Biochemist: The target is an IraD/Gp25-like domain-containing protein from Cellvibrionaceae.

Its sequence: MQGMNAETGKALNGIEHLKQSIHDILSTPVGTRVMRRSYGSRLMYLLDQPMNAYLIATIQAAVVEALDHYESRIKLNRVVVDNTADGRVDLTIEGFYVPDRRVIRLENITIRPG

The starting nanobody, numbered sequentially along its chain: QVQLQESGGGLVQPGGSLRLSCAASGSIGSFIGMGWYRQTPGNQRELVATIFFDGGTSYADSLKGRFTISRENAENTVYLQMNSLKPEDTAIYYCKYAQPPSRTDLEIYWGQGTQVTVSS

Modelled complex:
């Protein structure tokens, strides 16, 4: 899949920043920022639990909740939980990237305890 | 596919109230979350409120206390009660619906929006 715009290169930089932001939001346990205790996600509190259908739904809800609050550059269309083994969650996130006005797909977003 | 129908928008004076509704229809499965976003000209779409499958709710910090999201029993319909409306609440309000077509794959649908205008 080679969807990068060869004309600008800047779309890669903007999307890389978006991916870093998404990773930071999802990896920051809610309540841990001194000046903004709502920042982050519940996802980190879920990773040690046995995986079942209810927990996967809770993970999906936690991702939507966190990104809706803190990452407005993407309008989510799809969230895929690719892997839930070994206390980690691998995600693929698809949505409309507002600055470039096109749909993008962010793969290999790995969230783990640390 | 899922279709979303928003209603309840309109013109209201400052201090007034409106109740928005959003009904999901079509290929409805188990839902993960359903909620409201708004957009003013020149700004990005922002969260207003979401209700999740477990009954949990999430609100934009600045709107908590004035707006209440609720879900109608046995229907795929959510409501947004908007009280103490201010001119700053003038926006197009969009419904969002999230459901998983499979256990690990969550799809998110957006409505066409309904206009809310708060002016004297």
């Amino acid at each position: 899949m080679q969807g990068m715009n060869a004309e600008t290169g800047k779309a890669l930089n903007g999307i890389e920043h978006l991916k870093q932001s998404i990773h930071d939001i999802l990896s920051t346990p809610v309540g841990t920022r001194v000046m903004r205790r709502s920042y982050g996600s519940r996802l980190m509190y879920l990773l040690d639990q046995p995986m079942n259908a209810y927990l996967i739904a809770t993970i999906q809800a936690a991702v939507v909740e966190a990104l809706d609050h803190y990452e407005s550059r993407i309008k989510l269309n799809r969230v895929v939980v690719d892997n839930t083994a070994d206390g980690r969650v691998d995600l693929t996130i698809e949505g409309f990237y507002v600055p470039d006005r096109r749909v993008i797909r962010l793969e290999n977003i790995t969230i783990r305890p640390g | 596919q899922v279709q979303l129908q928003e209603s309840g928008g309109g013109l209201v004076q400052p201090g007034g109230s409106l109740r928005l509704s959003c009904a999901a229809s079509g290929s409805i499965g188990s839902f993960i979350g359903m909620g409201w976003y708004r957009q003013t000209p020149g700004n990005q779409r922002e969260l207003v409120a979401t209700i999740f499958f477990d009954g949990g709710t999430s609100y934009a910090d600045s709107l908590k206390g004035r707006f209440t999201i609720s879900r109608e029993n046995a229907e795929n319909t959510v409501y947004l009660q908007m009280n103490s409306l201010k001119p700053e609440d003038t926006a197009i309000y969009y419904c969002k619906y999230a459901q998983p077509p499979s256990r690990t794959d969550l799809e998110i649908y957006w409505g066409q929006g309904t206009q809310v205008t708060v002016s004297s």

Structural biologist: All structures and effects on binding here are computed predictions, not measurements.

Biochemist: What does F53H do in the binder's CDR2?

Structural biologist: F53 rests against the target's helical residues Y54, A57, T58 and A61. With histidine, predicted affinity decreases. H53 hydrogen-bonds to T58 but loses A61, and binder I32 and R103 also shed contacts. This patch probably prefers a nonpolar ring, and F53 stays.

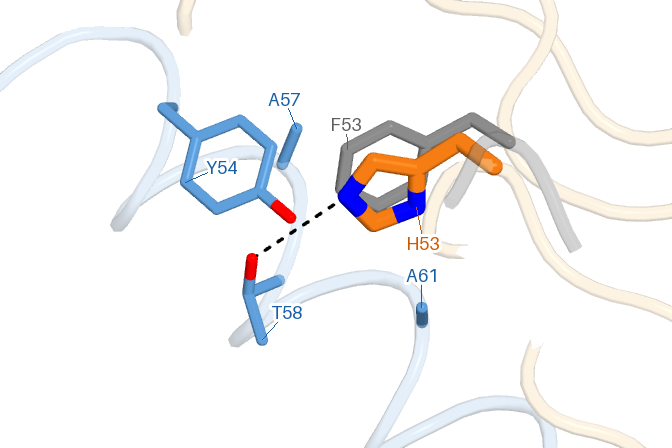
F53H beside target Y54, A57, T58 and A61, with the old side chain gray, the new one orange and target residues blue. The close-ups each come from a single predicted structure, whose polar contacts are dashed; the description keeps to bonds found in a majority of the models.

Biochemist: How about G33L+D105T?

Structural biologist: G33 in CDR1 has no lasting contact, while D105 in CDR3 forms a salt bridge with target R78. The pair comes out ahead in the prediction and becomes the baseline. L33 reaches target V64, and T105 lies against R78 and V80. Binder E107 takes over the salt bridge, while I32 loses its contacts. Added nonpolar packing may help, but neither mutation can be credited alone.

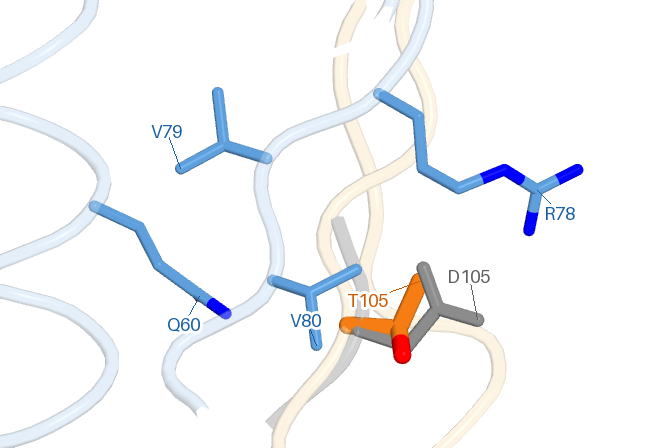
D105T with target Q60, R78, V79 and V80.

Biochemist: And I108T, in CDR3?

Structural biologist: I108 touches L76 and N77 on a target strand, its backbone hydrogen-bonded to that of N77. The mutant is far less likely to bind, by the model, and is dropped. It cannot be placed reliably on the target. Smaller, polar threonine may remove packing that supports the backbone pairing.

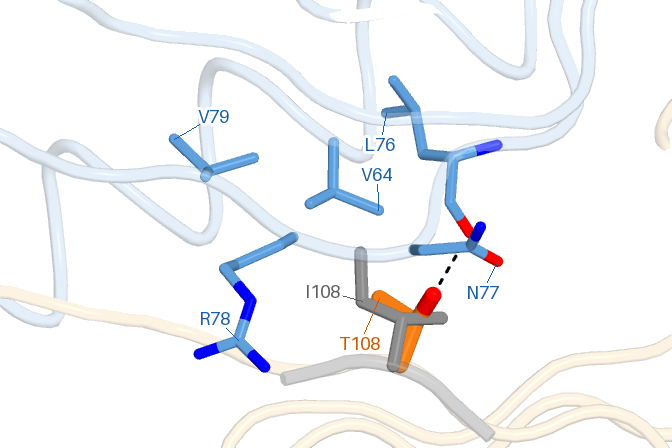
I108T with target V64, L76, N77, R78 and V79.

Biochemist: What happens with F52L?

Structural biologist: F52, in CDR2, covers A61 and E65 on the target helix. Leucine is computed to be unfavorable, so F52 remains. L52 touches the same residues and binder I32 regains some contact, but binder S58 loses its hydrogen bond to target H69. The broad ring may seat the loop better.

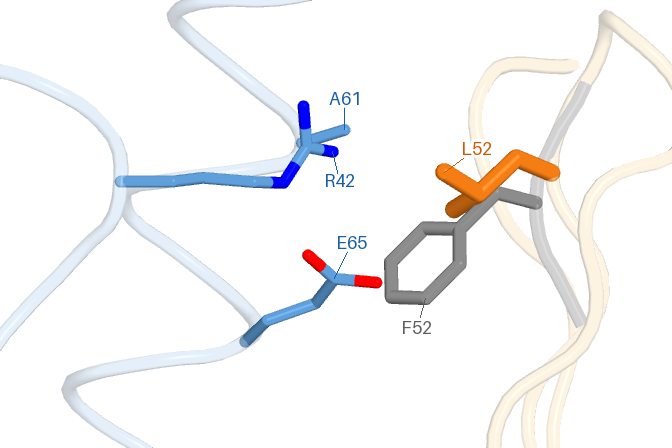
F52L with target R42, A61 and E65.

Biochemist: Does the shape change in L33I matter?

Structural biologist: L33 sits against target V64. Predicted affinity is about the same, and the baseline keeps leucine. I33 touches both V64 and A61, suggesting that either branched hydrophobic side chain suits this face of the helix.

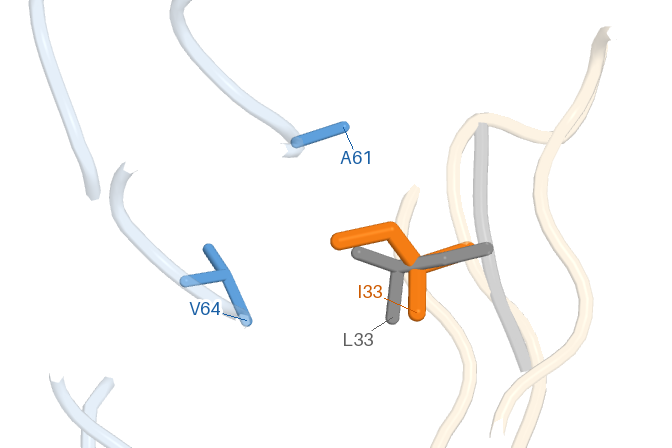
L33I with target A61 and V64.

Biochemist: What about F31M, nearby in CDR1?

Structural biologist: F31 makes no consistent contact with the target. The prediction hardly moves, and the mutation is not kept. M31 also stays off the target, which probably explains the tolerance, although binder I32 gains a contact with target A61 and binder E107 stops packing against target R78.

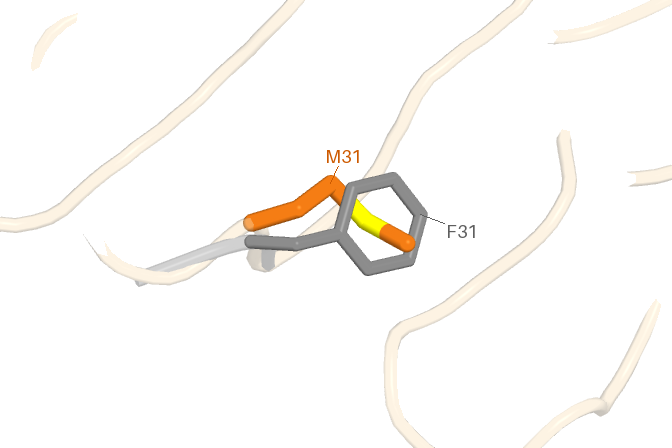
F31M, with no target residue close enough to draw.

Biochemist: What does T105P do?

Structural biologist: T105 lies along target R78 and V80. Predicted affinity decreases sharply, so threonine stays. No dependable bound arrangement emerges. The flanking binder residues, T104 and L106, pair with the target's backbone, and proline's constrained ring plausibly distorts that stretch.

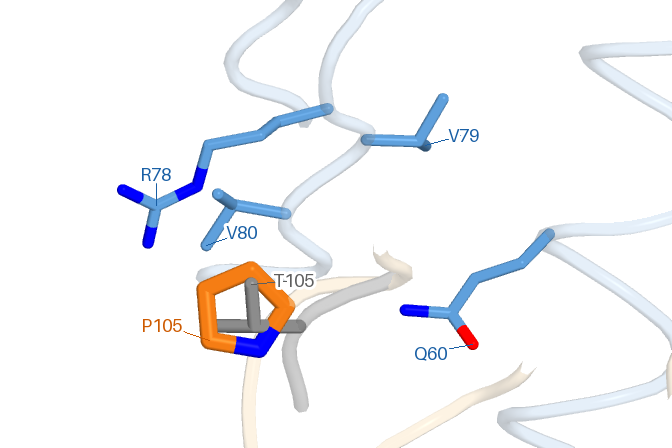
T105P with target Q60, R78, V79 and V80.

Biochemist: And a round with F52K+T105Y?

Structural biologist: F52 contacts target A61 and E65, and T105 contacts R78 and V80. This pair comes out far behind in the prediction and is discarded. Both new residues keep those partners, K52 adding a salt bridge to E65 and Y105 a hydrogen bond to R78. Binder I32 regains contacts, but T104 loses its hydrogen bond to target Q60, and E107 its packing against R78. Losing the ring at 52 may contribute, though the mutations' effects cannot be separated.

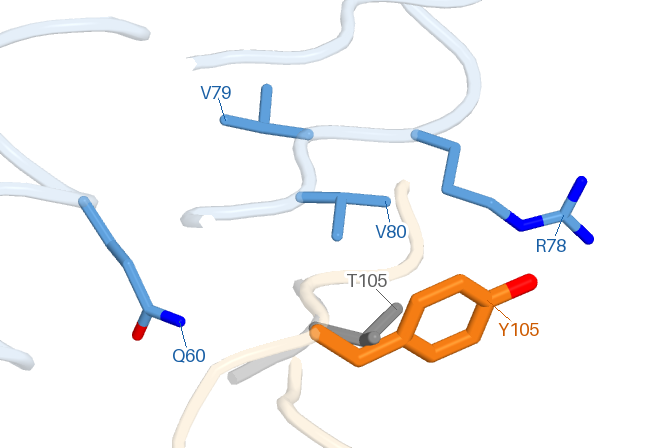
T105Y with target Q60, R78, V79 and V80.

Biochemist: What if CDR3 carries T104A?

Structural biologist: T104 uses its backbone to hydrogen-bond with target Q60 and the backbone of V81. By the model, the mutant is about as likely to bind, and T104 is retained. Alanine preserves those bonds, while binder R103 picks up target A53 and Q60. The main chain seems to do the work at 104.

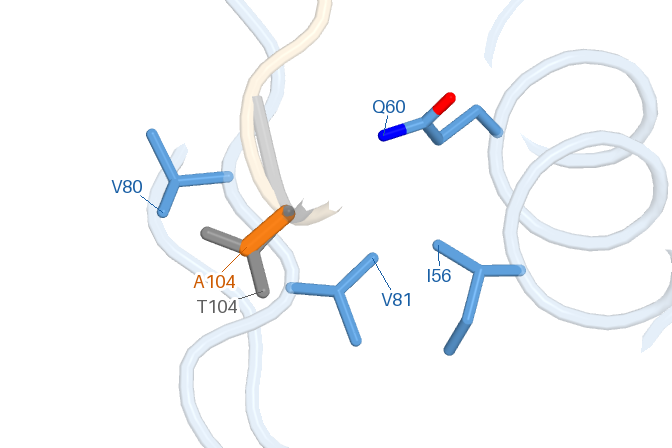
T104A with target I56, Q60, V80 and V81.

Biochemist: How does F53L fare?

Structural biologist: In the baseline, F53 leans on target Y54, A57 and T58. Leucine comes out behind in the prediction and is set aside. It holds no stable contact, although binder L33 gains target A61. Taken with histidine, this suggests the patch wants both the reach and the nonpolar face of phenylalanine.

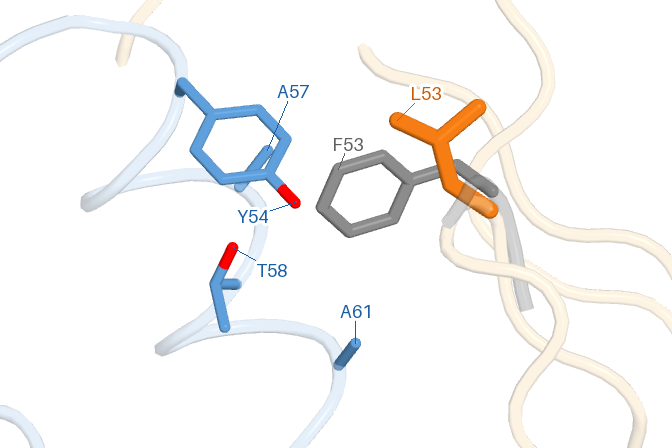
F53L with target Y54, A57, T58 and A61.

Biochemist: What about adding a charge with T57K?

Structural biologist: Binder T57, in CDR2, has no regular partner on the target. Predicted affinity is essentially unchanged, and so the baseline stands. Lysine finds no partner either, and its charge presumably stays in solvent.

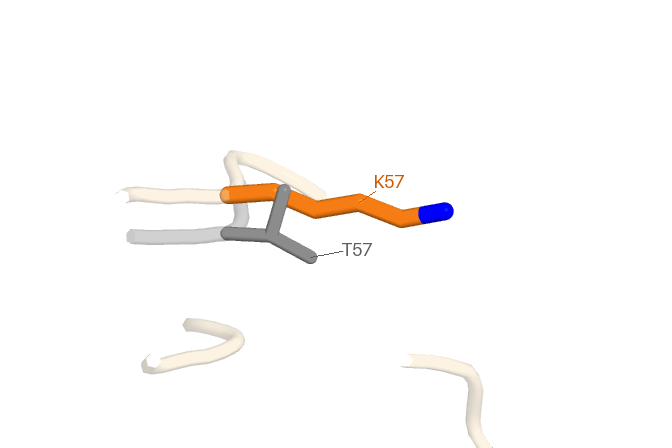
T57K, with no target residue near enough to show.

Biochemist: And a negative charge, with F52E?

Structural biologist: F52 lies over target A61 and E65. The mutant is less likely to bind, by the model, and is not adopted. E52 keeps A61 and forms a salt bridge with target R42, but sits near the negative E65. Binder I32 and L106 gain contacts, while S58 again loses its bond to target H69. Repulsion may contribute, but the leucine result suggests that losing the ring is itself costly.

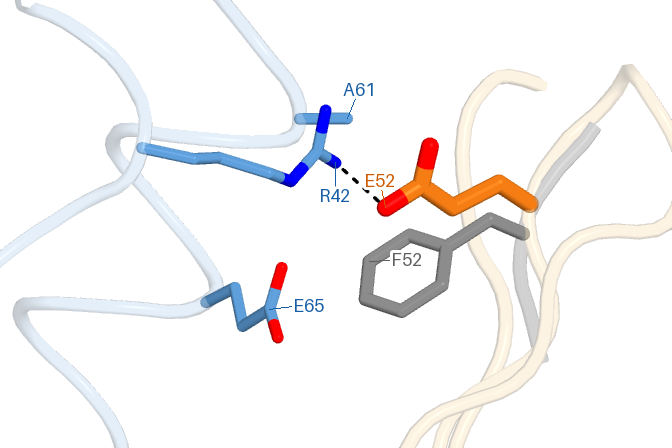
F52E with target R42, A61 and E65.

Biochemist: What comes of L106R in CDR3?

Structural biologist: L106 touches target Q60 and pairs with V79 through backbone hydrogen bonding. Arginine is computed to be strongly unfavorable, so leucine stays. The model finds no convincing placement for this binder. A long, charged side chain may fit poorly between the target's helix and strand.

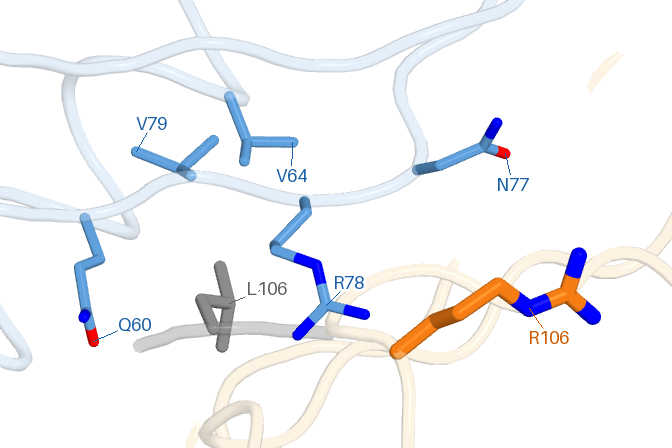
L106R laid onto the baseline's pose, with target Q60, V64, N77, R78 and V79.

Biochemist: And A98G, in the same loop?

Structural biologist: A98 has no persistent contact with the target. Predicted affinity increases, and G98 joins the baseline. Glycine makes no such contact either, so the contacts do not explain the gain. Extra backbone freedom might help CDR3 settle, but that is conjecture.

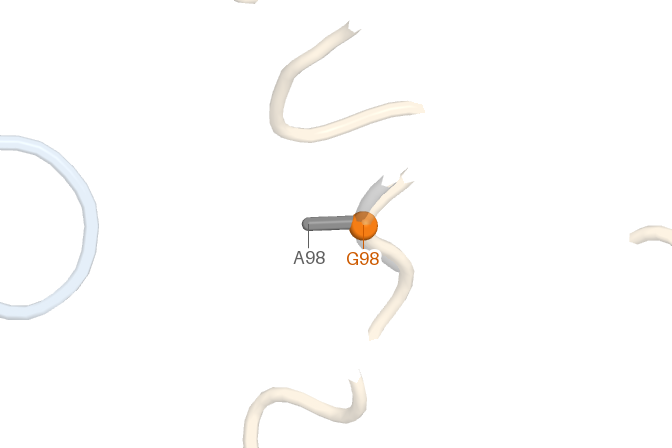
A98G, with no target residue within drawing range.

Biochemist: What does I108F do?

Structural biologist: I108 nestles against target L76 and N77, bonded to the N77 backbone. Phenylalanine comes out far behind in the prediction, and I108 remains. The mutant keeps those contacts and adds target V64 and V79, while binder Y59 gains a backbone hydrogen bond to target H69. However, framework W110 loses its packing against target K75 and its bond to the L76 backbone. The ring may crowd out W110; together with threonine, this points to a need for a medium-sized hydrophobic residue.

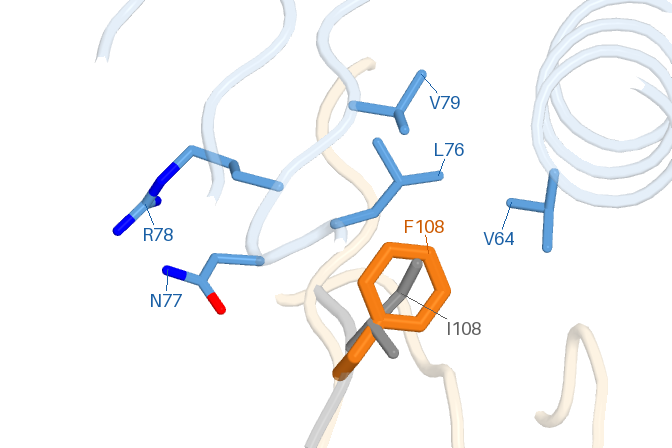
I108F with target V64, L76, N77, R78 and V79.

Biochemist: How about P100K?

Structural biologist: P100, in CDR3, does not steadily engage the target. Lysine is computed to be favorable and enters the baseline. K100 lies against target A57 and hydrogen-bonds to Q60. Binder R103 gains target A53, while T105 loses V80. Lysine's long stem and polar tip probably suit this part of the helix, though removing proline could also help.

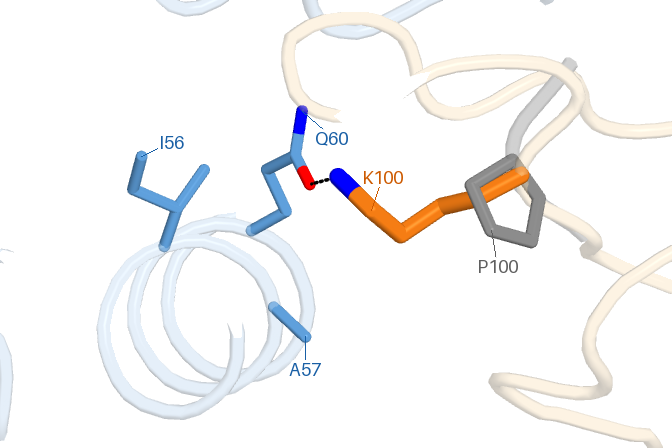
P100K with target I56, A57 and Q60.

Biochemist: Which design is best overall?

Structural biologist: G33L+A98G+P100K+D105T, which comes out far ahead of the start in the prediction and has a confidently modelled interface.

Its sequence: QVQLQESGGGLVQPGGSLRLSCAASGSIGSFILMGWYRQTPGNQRELVATIFFDGGTSYADSLKGRFTISRENAENTVYLQMNSLKPEDTAIYYCKYGQKPSRTTLEIYWGQGTQVTVSS

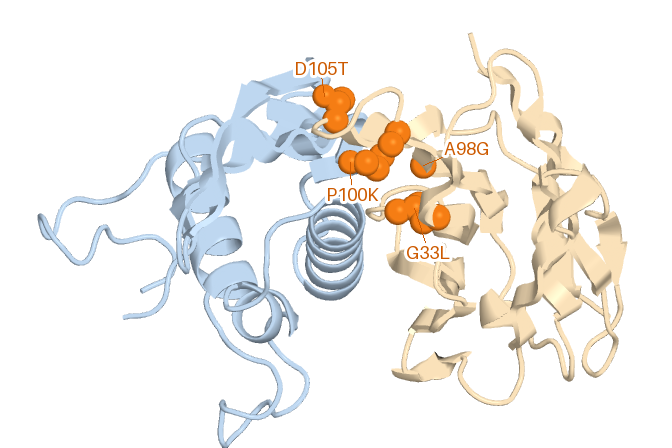
The whole final complex, with the target pale blue, the binder pale orange and side chains that differ from the start as orange spheres.

Biochemist: So what does this target want from a binder?

Structural biologist: The predictions favor covering its helix while pairing with its strand. Against the helix, they favor phenylalanine at binder positions 52 and 53 and lysine at 100, with either leucine or isoleucine at 33. Along the strand, binder 104, 106 and 108 supply backbone hydrogen bonds, with leucine preferred at 106 and isoleucine at 108. Threonine fits at 105, and glycine is favored at 98 without direct contact. Binder Y37 and K96 hold target D68, Q44 bonds to S72, S58 to H69 and W110 to L76, although no round tests those positions.

The predictions argue against replacing the CDR2 phenylalanines, putting proline at 105 or arginine at 106, and making 108 small and polar or bulky and aromatic. The mutations at 31, 57 and 104 make little difference. New salt bridges or extra contacts do not ensure higher predicted affinity, particularly when existing hydrogen bonds are lost along the way.